Editing a nanobody against an Xcc1710-like protein

The target was an Xcc1710-like domain-containing protein from Alphaproteobacteria.

Target sequence: MNDTPGDPAASYQVVERYGTGRFQISGQSFESSVLVFPERVQTWPIMTFAELDEAAFAPVLEAADEIELLLIGCGPRMELVSQAMRAPLRAAGIVIEPMDTGAAARTFNLLLSEDRRVAAGLIALP

Starting nanobody, numbered sequentially: ELQLVESGGGLVQAGGSLTVSCAASGFIFRLLYLGWSRQAPGKERELVAGINIAGNTAYADTVKGRFTISRDNAKNTLYLQMNSLKPEDTAMYYCARLRTGRRSRVIEVDYWGQGTQVTVSG

All structures and binding effects here were computed rather than measured, so they may be mistaken.

The first mutant, I107→V, rendered the binder no more or less sticky toward the target in the prediction. Neither side chain at this CDR3 position made a lasting contact with the target, so removing one carbon presumably had little to disturb. The starting design remained the incumbent, meaning the best design so far.

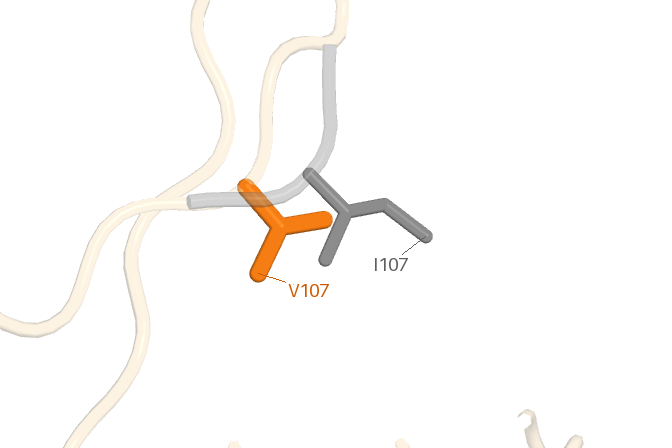
I107→V, with the old side chain gray and the new one orange; target residues, blue in the other close-ups, are too distant to be drawn. Each close-up shows one of several predicted models, with close polar atoms joined by dashes; the text counts only contacts that most of the models share.

The CDR3 mutant R99→L was set against the incumbent, and its predicted binding was inferior. The arginine had only grazed target E114, yet with leucine the binder could not be placed reliably on the target. So faint a contact did not explain the loss.

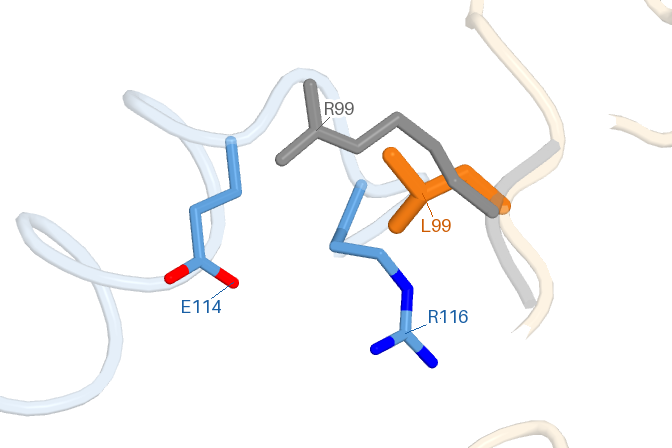
R99→L beside target E114 and R116.

It seemed that R30→A, in CDR1, left predicted affinity about where it was. Arginine had rested against target E97 and formed a salt bridge with it, whereas alanine hardly reached it. Binder R105 also lost a hydrogen bond to the backbone of target D65, but escaped the like charge of target R117, which may have offset the losses.

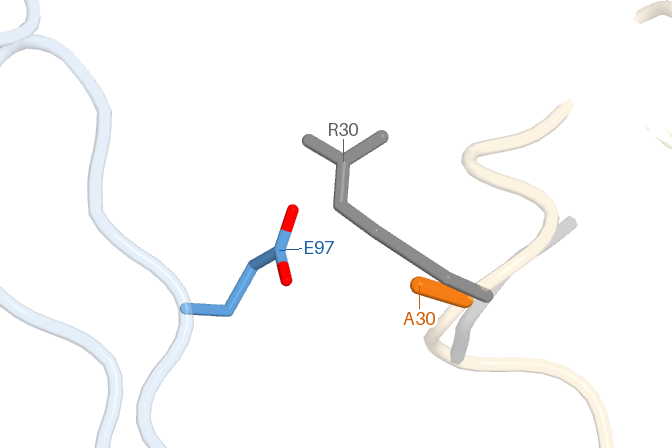
R30→A beside target E97.

Under R99→N, the modelled interface became neither stronger nor weaker. Asparagine hydrogen-bonded to the backbone of target E114, while binder R105 again left target D65 and R117. Taken with the leucine result, this suggested that the position suited a polar side chain. Ties were not carried forward.

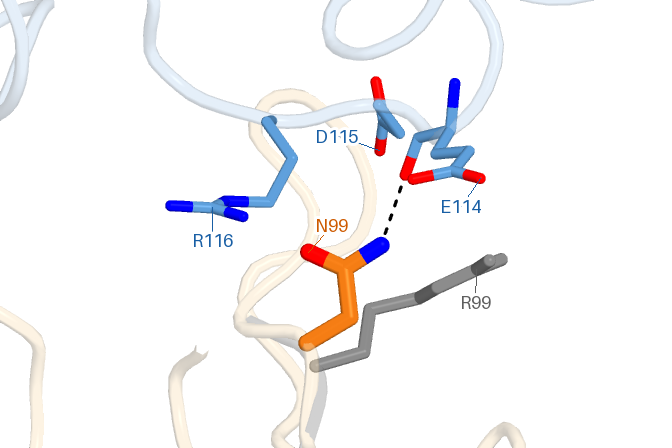
R99→N with target E114, D115 and R116.

Per the model, R97→S in CDR3 probably left recognition of the target intact. The arginine's salt bridge to target E114 disappeared and serine made no steady contact in its place, so that bridge looked dispensable. Salt bridges often contribute little overall, because both charges must shed water to pair up.

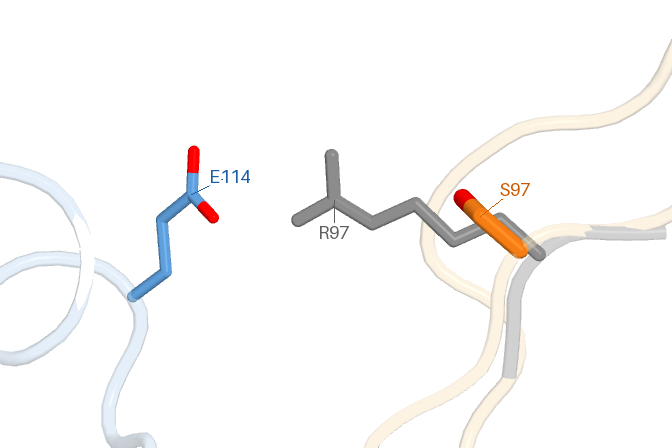
R97→S beside target E114.

R30→S made no real difference to the binder's predicted stickiness. Serine replaced the salt bridge to target E97 with a hydrogen bond. Elsewhere, binder R102 lost its bridge to target E39, and binder R105 its bond to target D65. As with alanine, a positive charge at position 30 appeared optional.

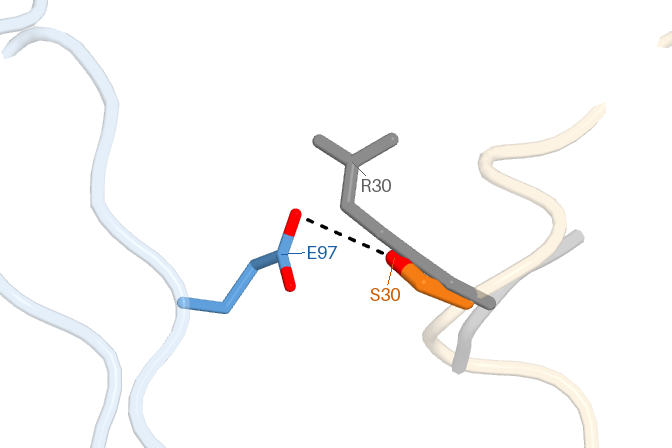
R30→S beside target E97.

Compared with the incumbent, still the starting design, R97→F was predicted to bind less well. The bridge to target E114 was gone, and no dependable binding pose emerged. Since serine had given up the same bridge harmlessly, the bulky, hydrophobic ring was the likelier problem.

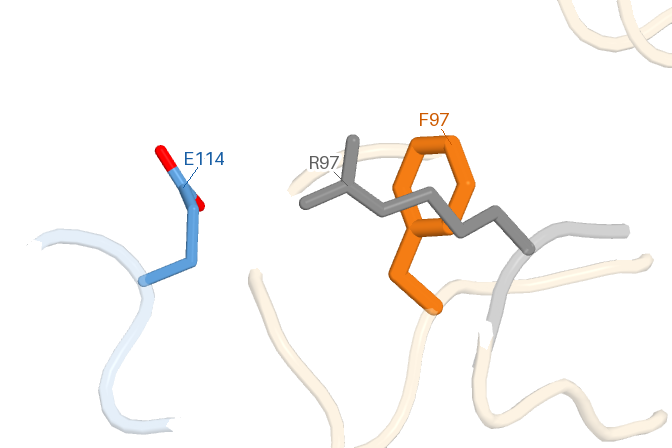
R97→F beside target E114.

Together, G101→P and R102→I in CDR3 appeared to leave predicted affinity higher, and this mutant became the incumbent. Glycine had brushed target D115, and proline brushed both that residue and target R117. The arginine had lain against target Y12, P38, R116 and R117, with a hydrogen bond to Y12, a backbone hydrogen bond to D115 and a salt bridge to E39. Isoleucine dropped those polar links but kept the packing and extended it to D115. A hydrophobic side chain may have suited the rings of Y12 and P38, and proline may have stiffened the loop, but neither edit could be credited separately.

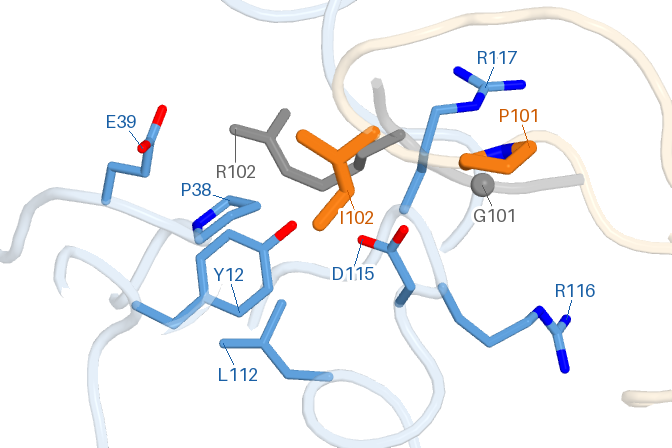
G101→P and R102→I among target Y12, P38, E39, L112 and D115 to R117.

With P101→Y, the computed interface became much weaker. Proline had made only glancing contact with target D115 and R117, and the tyrosine mutant found no convincing pose. The loop may have needed proline's restraint or lacked room for a large ring.

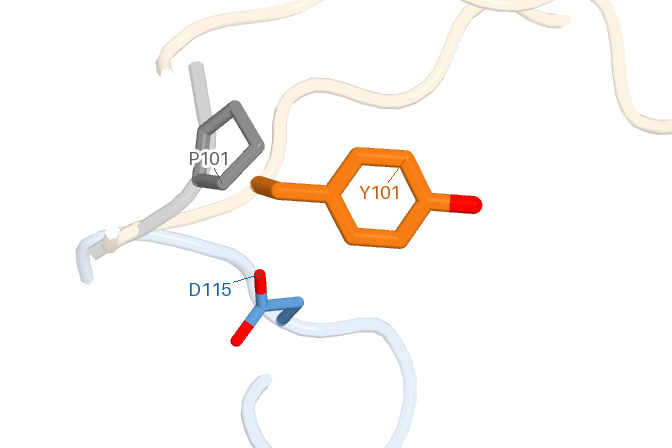
P101→Y beside target D115.

According to the model, I102→V probably enhanced recognition of the target, and the edit was kept. Valine still nestled against target Y12, P38 and R117, gave up the packing on D115 and R116, and restored the backbone hydrogen bond to D115. The shorter side chain plausibly let the main chain settle into that bond while still covering the hydrophobic patch.

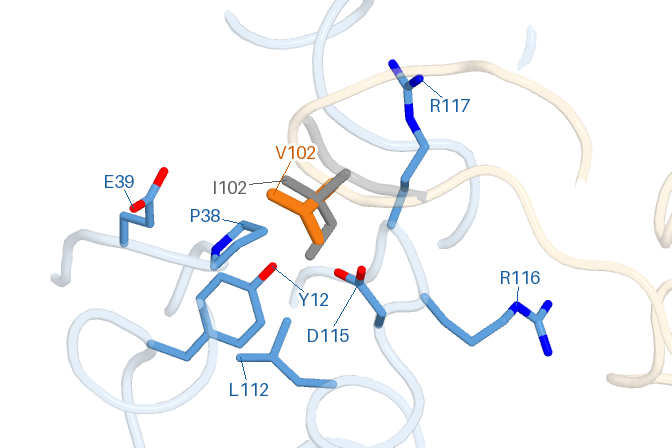
I102→V among target Y12, P38, E39, L112 and D115 to R117.

In the prediction, Y33→P in CDR1 rendered the binder far stickier, making this mutant the incumbent. The tyrosine, hydrogen-bonded to target E68 in the starting design, by now only skimmed target R116. Proline itself scarcely touched either, and the larger changes lay elsewhere. Binder L32 came to rest on target R116, and binder A54 in CDR2 gained a backbone hydrogen bond to target R90. Meanwhile binder F27 left target L111, binder L31 lost its backbone hydrogen bond to target R116, and binder R97 drew near that same positive residue. Proline probably acted through backbone shape, reseating the neighbouring residues.

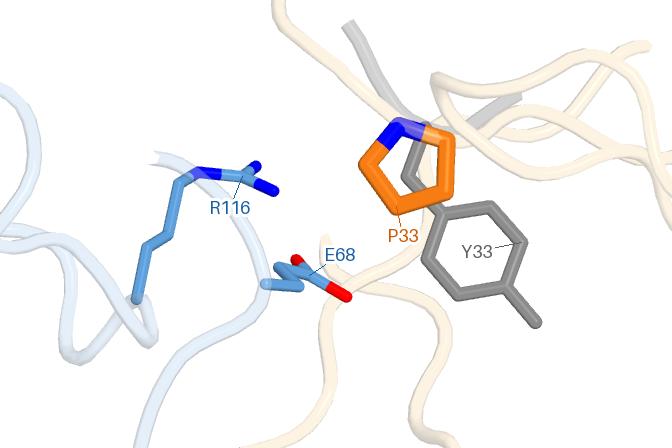
Y33→P with target E68 and R116.

Set against this new incumbent, L31→F in CDR1 was far inferior in predicted binding. Leucine had packed against target L69 and E97. Phenylalanine kept both, reached target T107 and L111, and regained the backbone bond to target R116. However, the binder's L32 and A54 contacts vanished, and its R97 moved away from target R116. The larger ring seemed to gain local contacts at the expense of the arrangement that had come with P33.

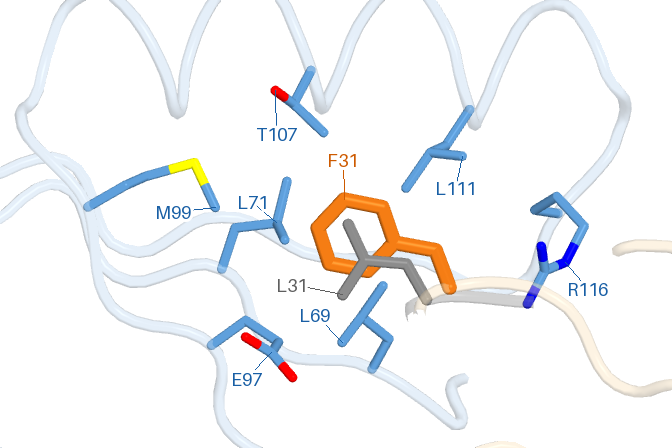
L31→F among target L69, L71, E97, M99, T107, L111 and R116.

P33→R appeared to leave predicted affinity much lower. Where proline had barely met the target, arginine formed a salt bridge with target E68. But the older arrangement returned, with binder F27 on target L111, binder L31 bonded to target R116, and the binder's L32 and A54 contacts gone. This supported the inference that loop shape mattered more here than charge pairing.

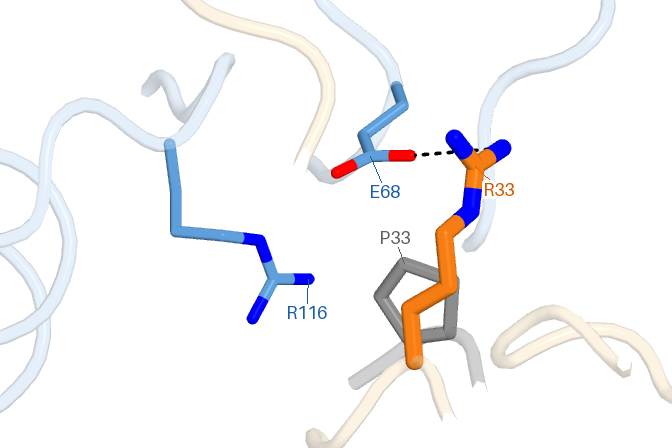
P33→R with target E68 and R116.

Under R30→K in CDR1 and L98→Q in CDR3, the modelled interface stayed about as strong, and the incumbent stood. Lysine preserved the salt bridge to target E97 and added some packing there. Glutamine kept leucine's backbone hydrogen bond to target R116, a kind of bond that need not depend on the side chain.

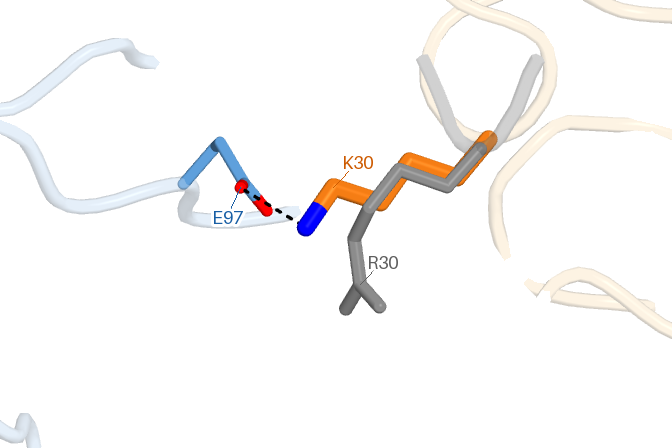
R30→K beside target E97.

Per the model, the CDR3 pair R99→E and R103→I probably impaired recognition severely. Binder R99 had been hydrogen-bonded to the backbone of target E114 and lain along target R116. Binder R103 had leaned on target P8, hydrogen-bonded to target S11 and formed a salt bridge with target E39. The mutant had no trustworthy pose. Placing an acid near target E114 and D115 could have been responsible, as could removing the polar links of R103, and the two effects were not separated.

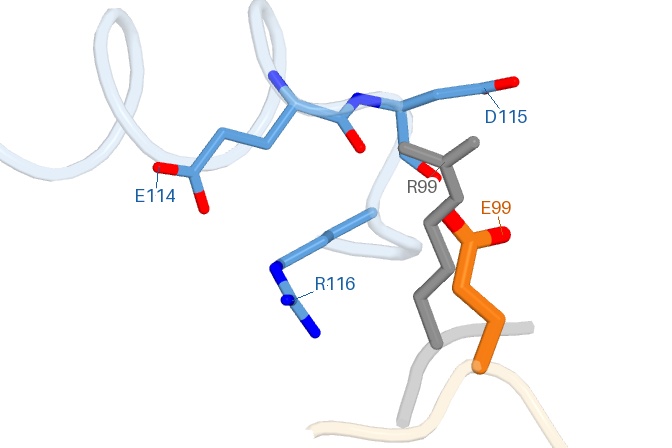
R99→E, laid onto the earlier design's pose, with target E114, D115 and R116.

L31→W with V102→Y rendered the modelled binder far less sticky, and its pose shifted. Position 31 left target L69 and E97 for target V15, Y18, G102, A105 and R106, with a backbone hydrogen bond to target N109. Binder Y102 lay against target S11, Y12 and E39, without valine's hold on target P38 and D115. Binder L32 also lost target R116, and binder R97 its bridge to target E114. One or both rings were probably too large for the incumbent's fit.

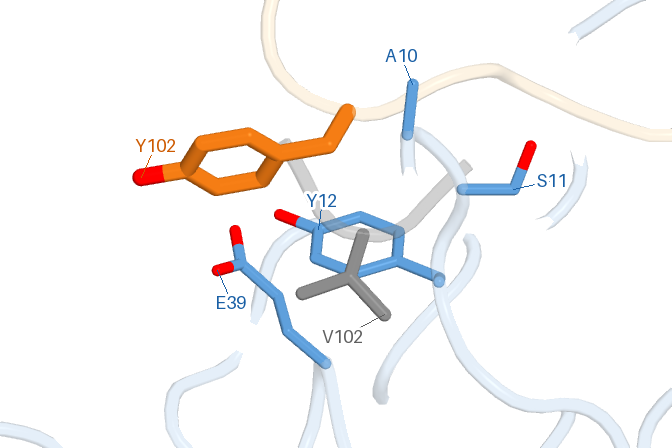
V102→Y, with the old binder laid onto the new pose, beside target A10, S11, Y12 and E39.

When V102→H and S104→W in CDR3 were set against the incumbent, predicted binding was far inferior. Valine had covered target Y12 and P38 and made a backbone bond to target D115, while serine had just touched target R117. No reliable pose was found for the mutant. A more polar ring at 102 or added bulk at 104 might each have disrupted the loop.

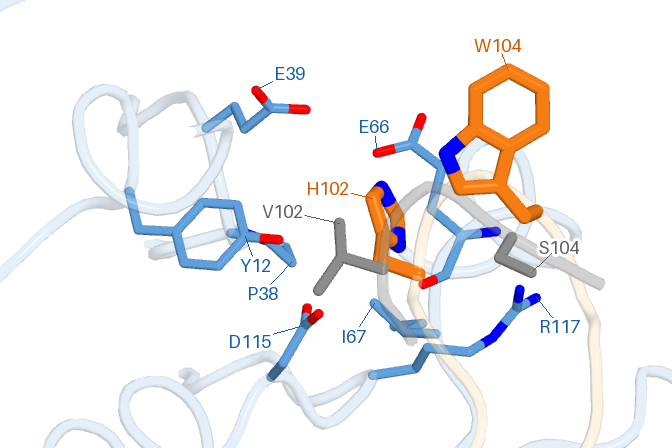
V102→H and S104→W, laid onto the earlier design's pose, with target Y12, P38, E39, E66, I67, D115 and R117.

The best design overall carried Y33→P, G101→P and R102→V, the last reached by way of isoleucine. It was predicted to bind far better than the start, with a confidently modelled interface.

Final sequence: ELQLVESGGGLVQAGGSLTVSCAASGFIFRLLPLGWSRQAPGKERELVAGINIAGNTAYADTVKGRFTISRDNAKNTLYLQMNSLKPEDTAMYYCARLRTPVRSRVIEVDYWGQGTQVTVSG

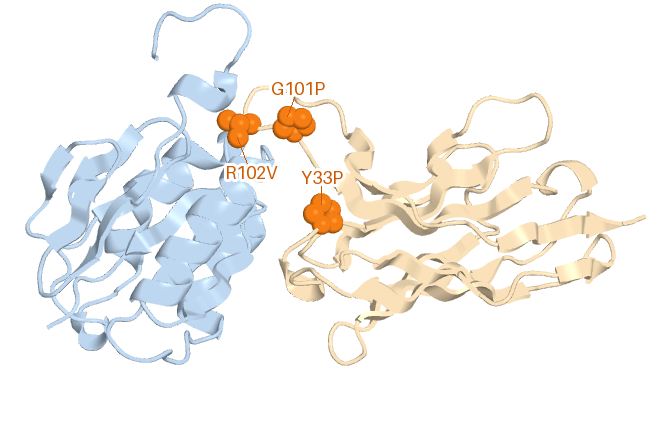
The whole final complex, with the target pale blue, the binder pale orange and side chains that differ from the start as orange spheres.

For this target, the predictions favored compact side chains and, apparently, restrained loops. In CDR1 that meant proline at 33 and leucine at 31 against target L69 and E97, with binder L32 on target R116. In CDR2, I53 covered target E68 and V95, and A54 bonded to target R90. In CDR3 they favored proline at 101 together with a small hydrophobic residue at 102, valine being the best tried, on target Y12 and P38.

Around these, the favored design kept polar partners for the target's charged loops: binder R99 by target E114, binder R103 at target E39 and binder D110 at target R116, although the last two were never tested alone. The positive charges at binder 30, 97 and 99 were each replaceable by a small polar residue in the starting design. The predictions disfavored leucine at 99, the pairing of glutamate at 99 with isoleucine at 103, and replacing P33 with arginine, even for a new salt bridge. Every mutant that introduced an aromatic ring, at binder 31, 97, 101, 102 or 104, alone or in a pair, was predicted to bind worse.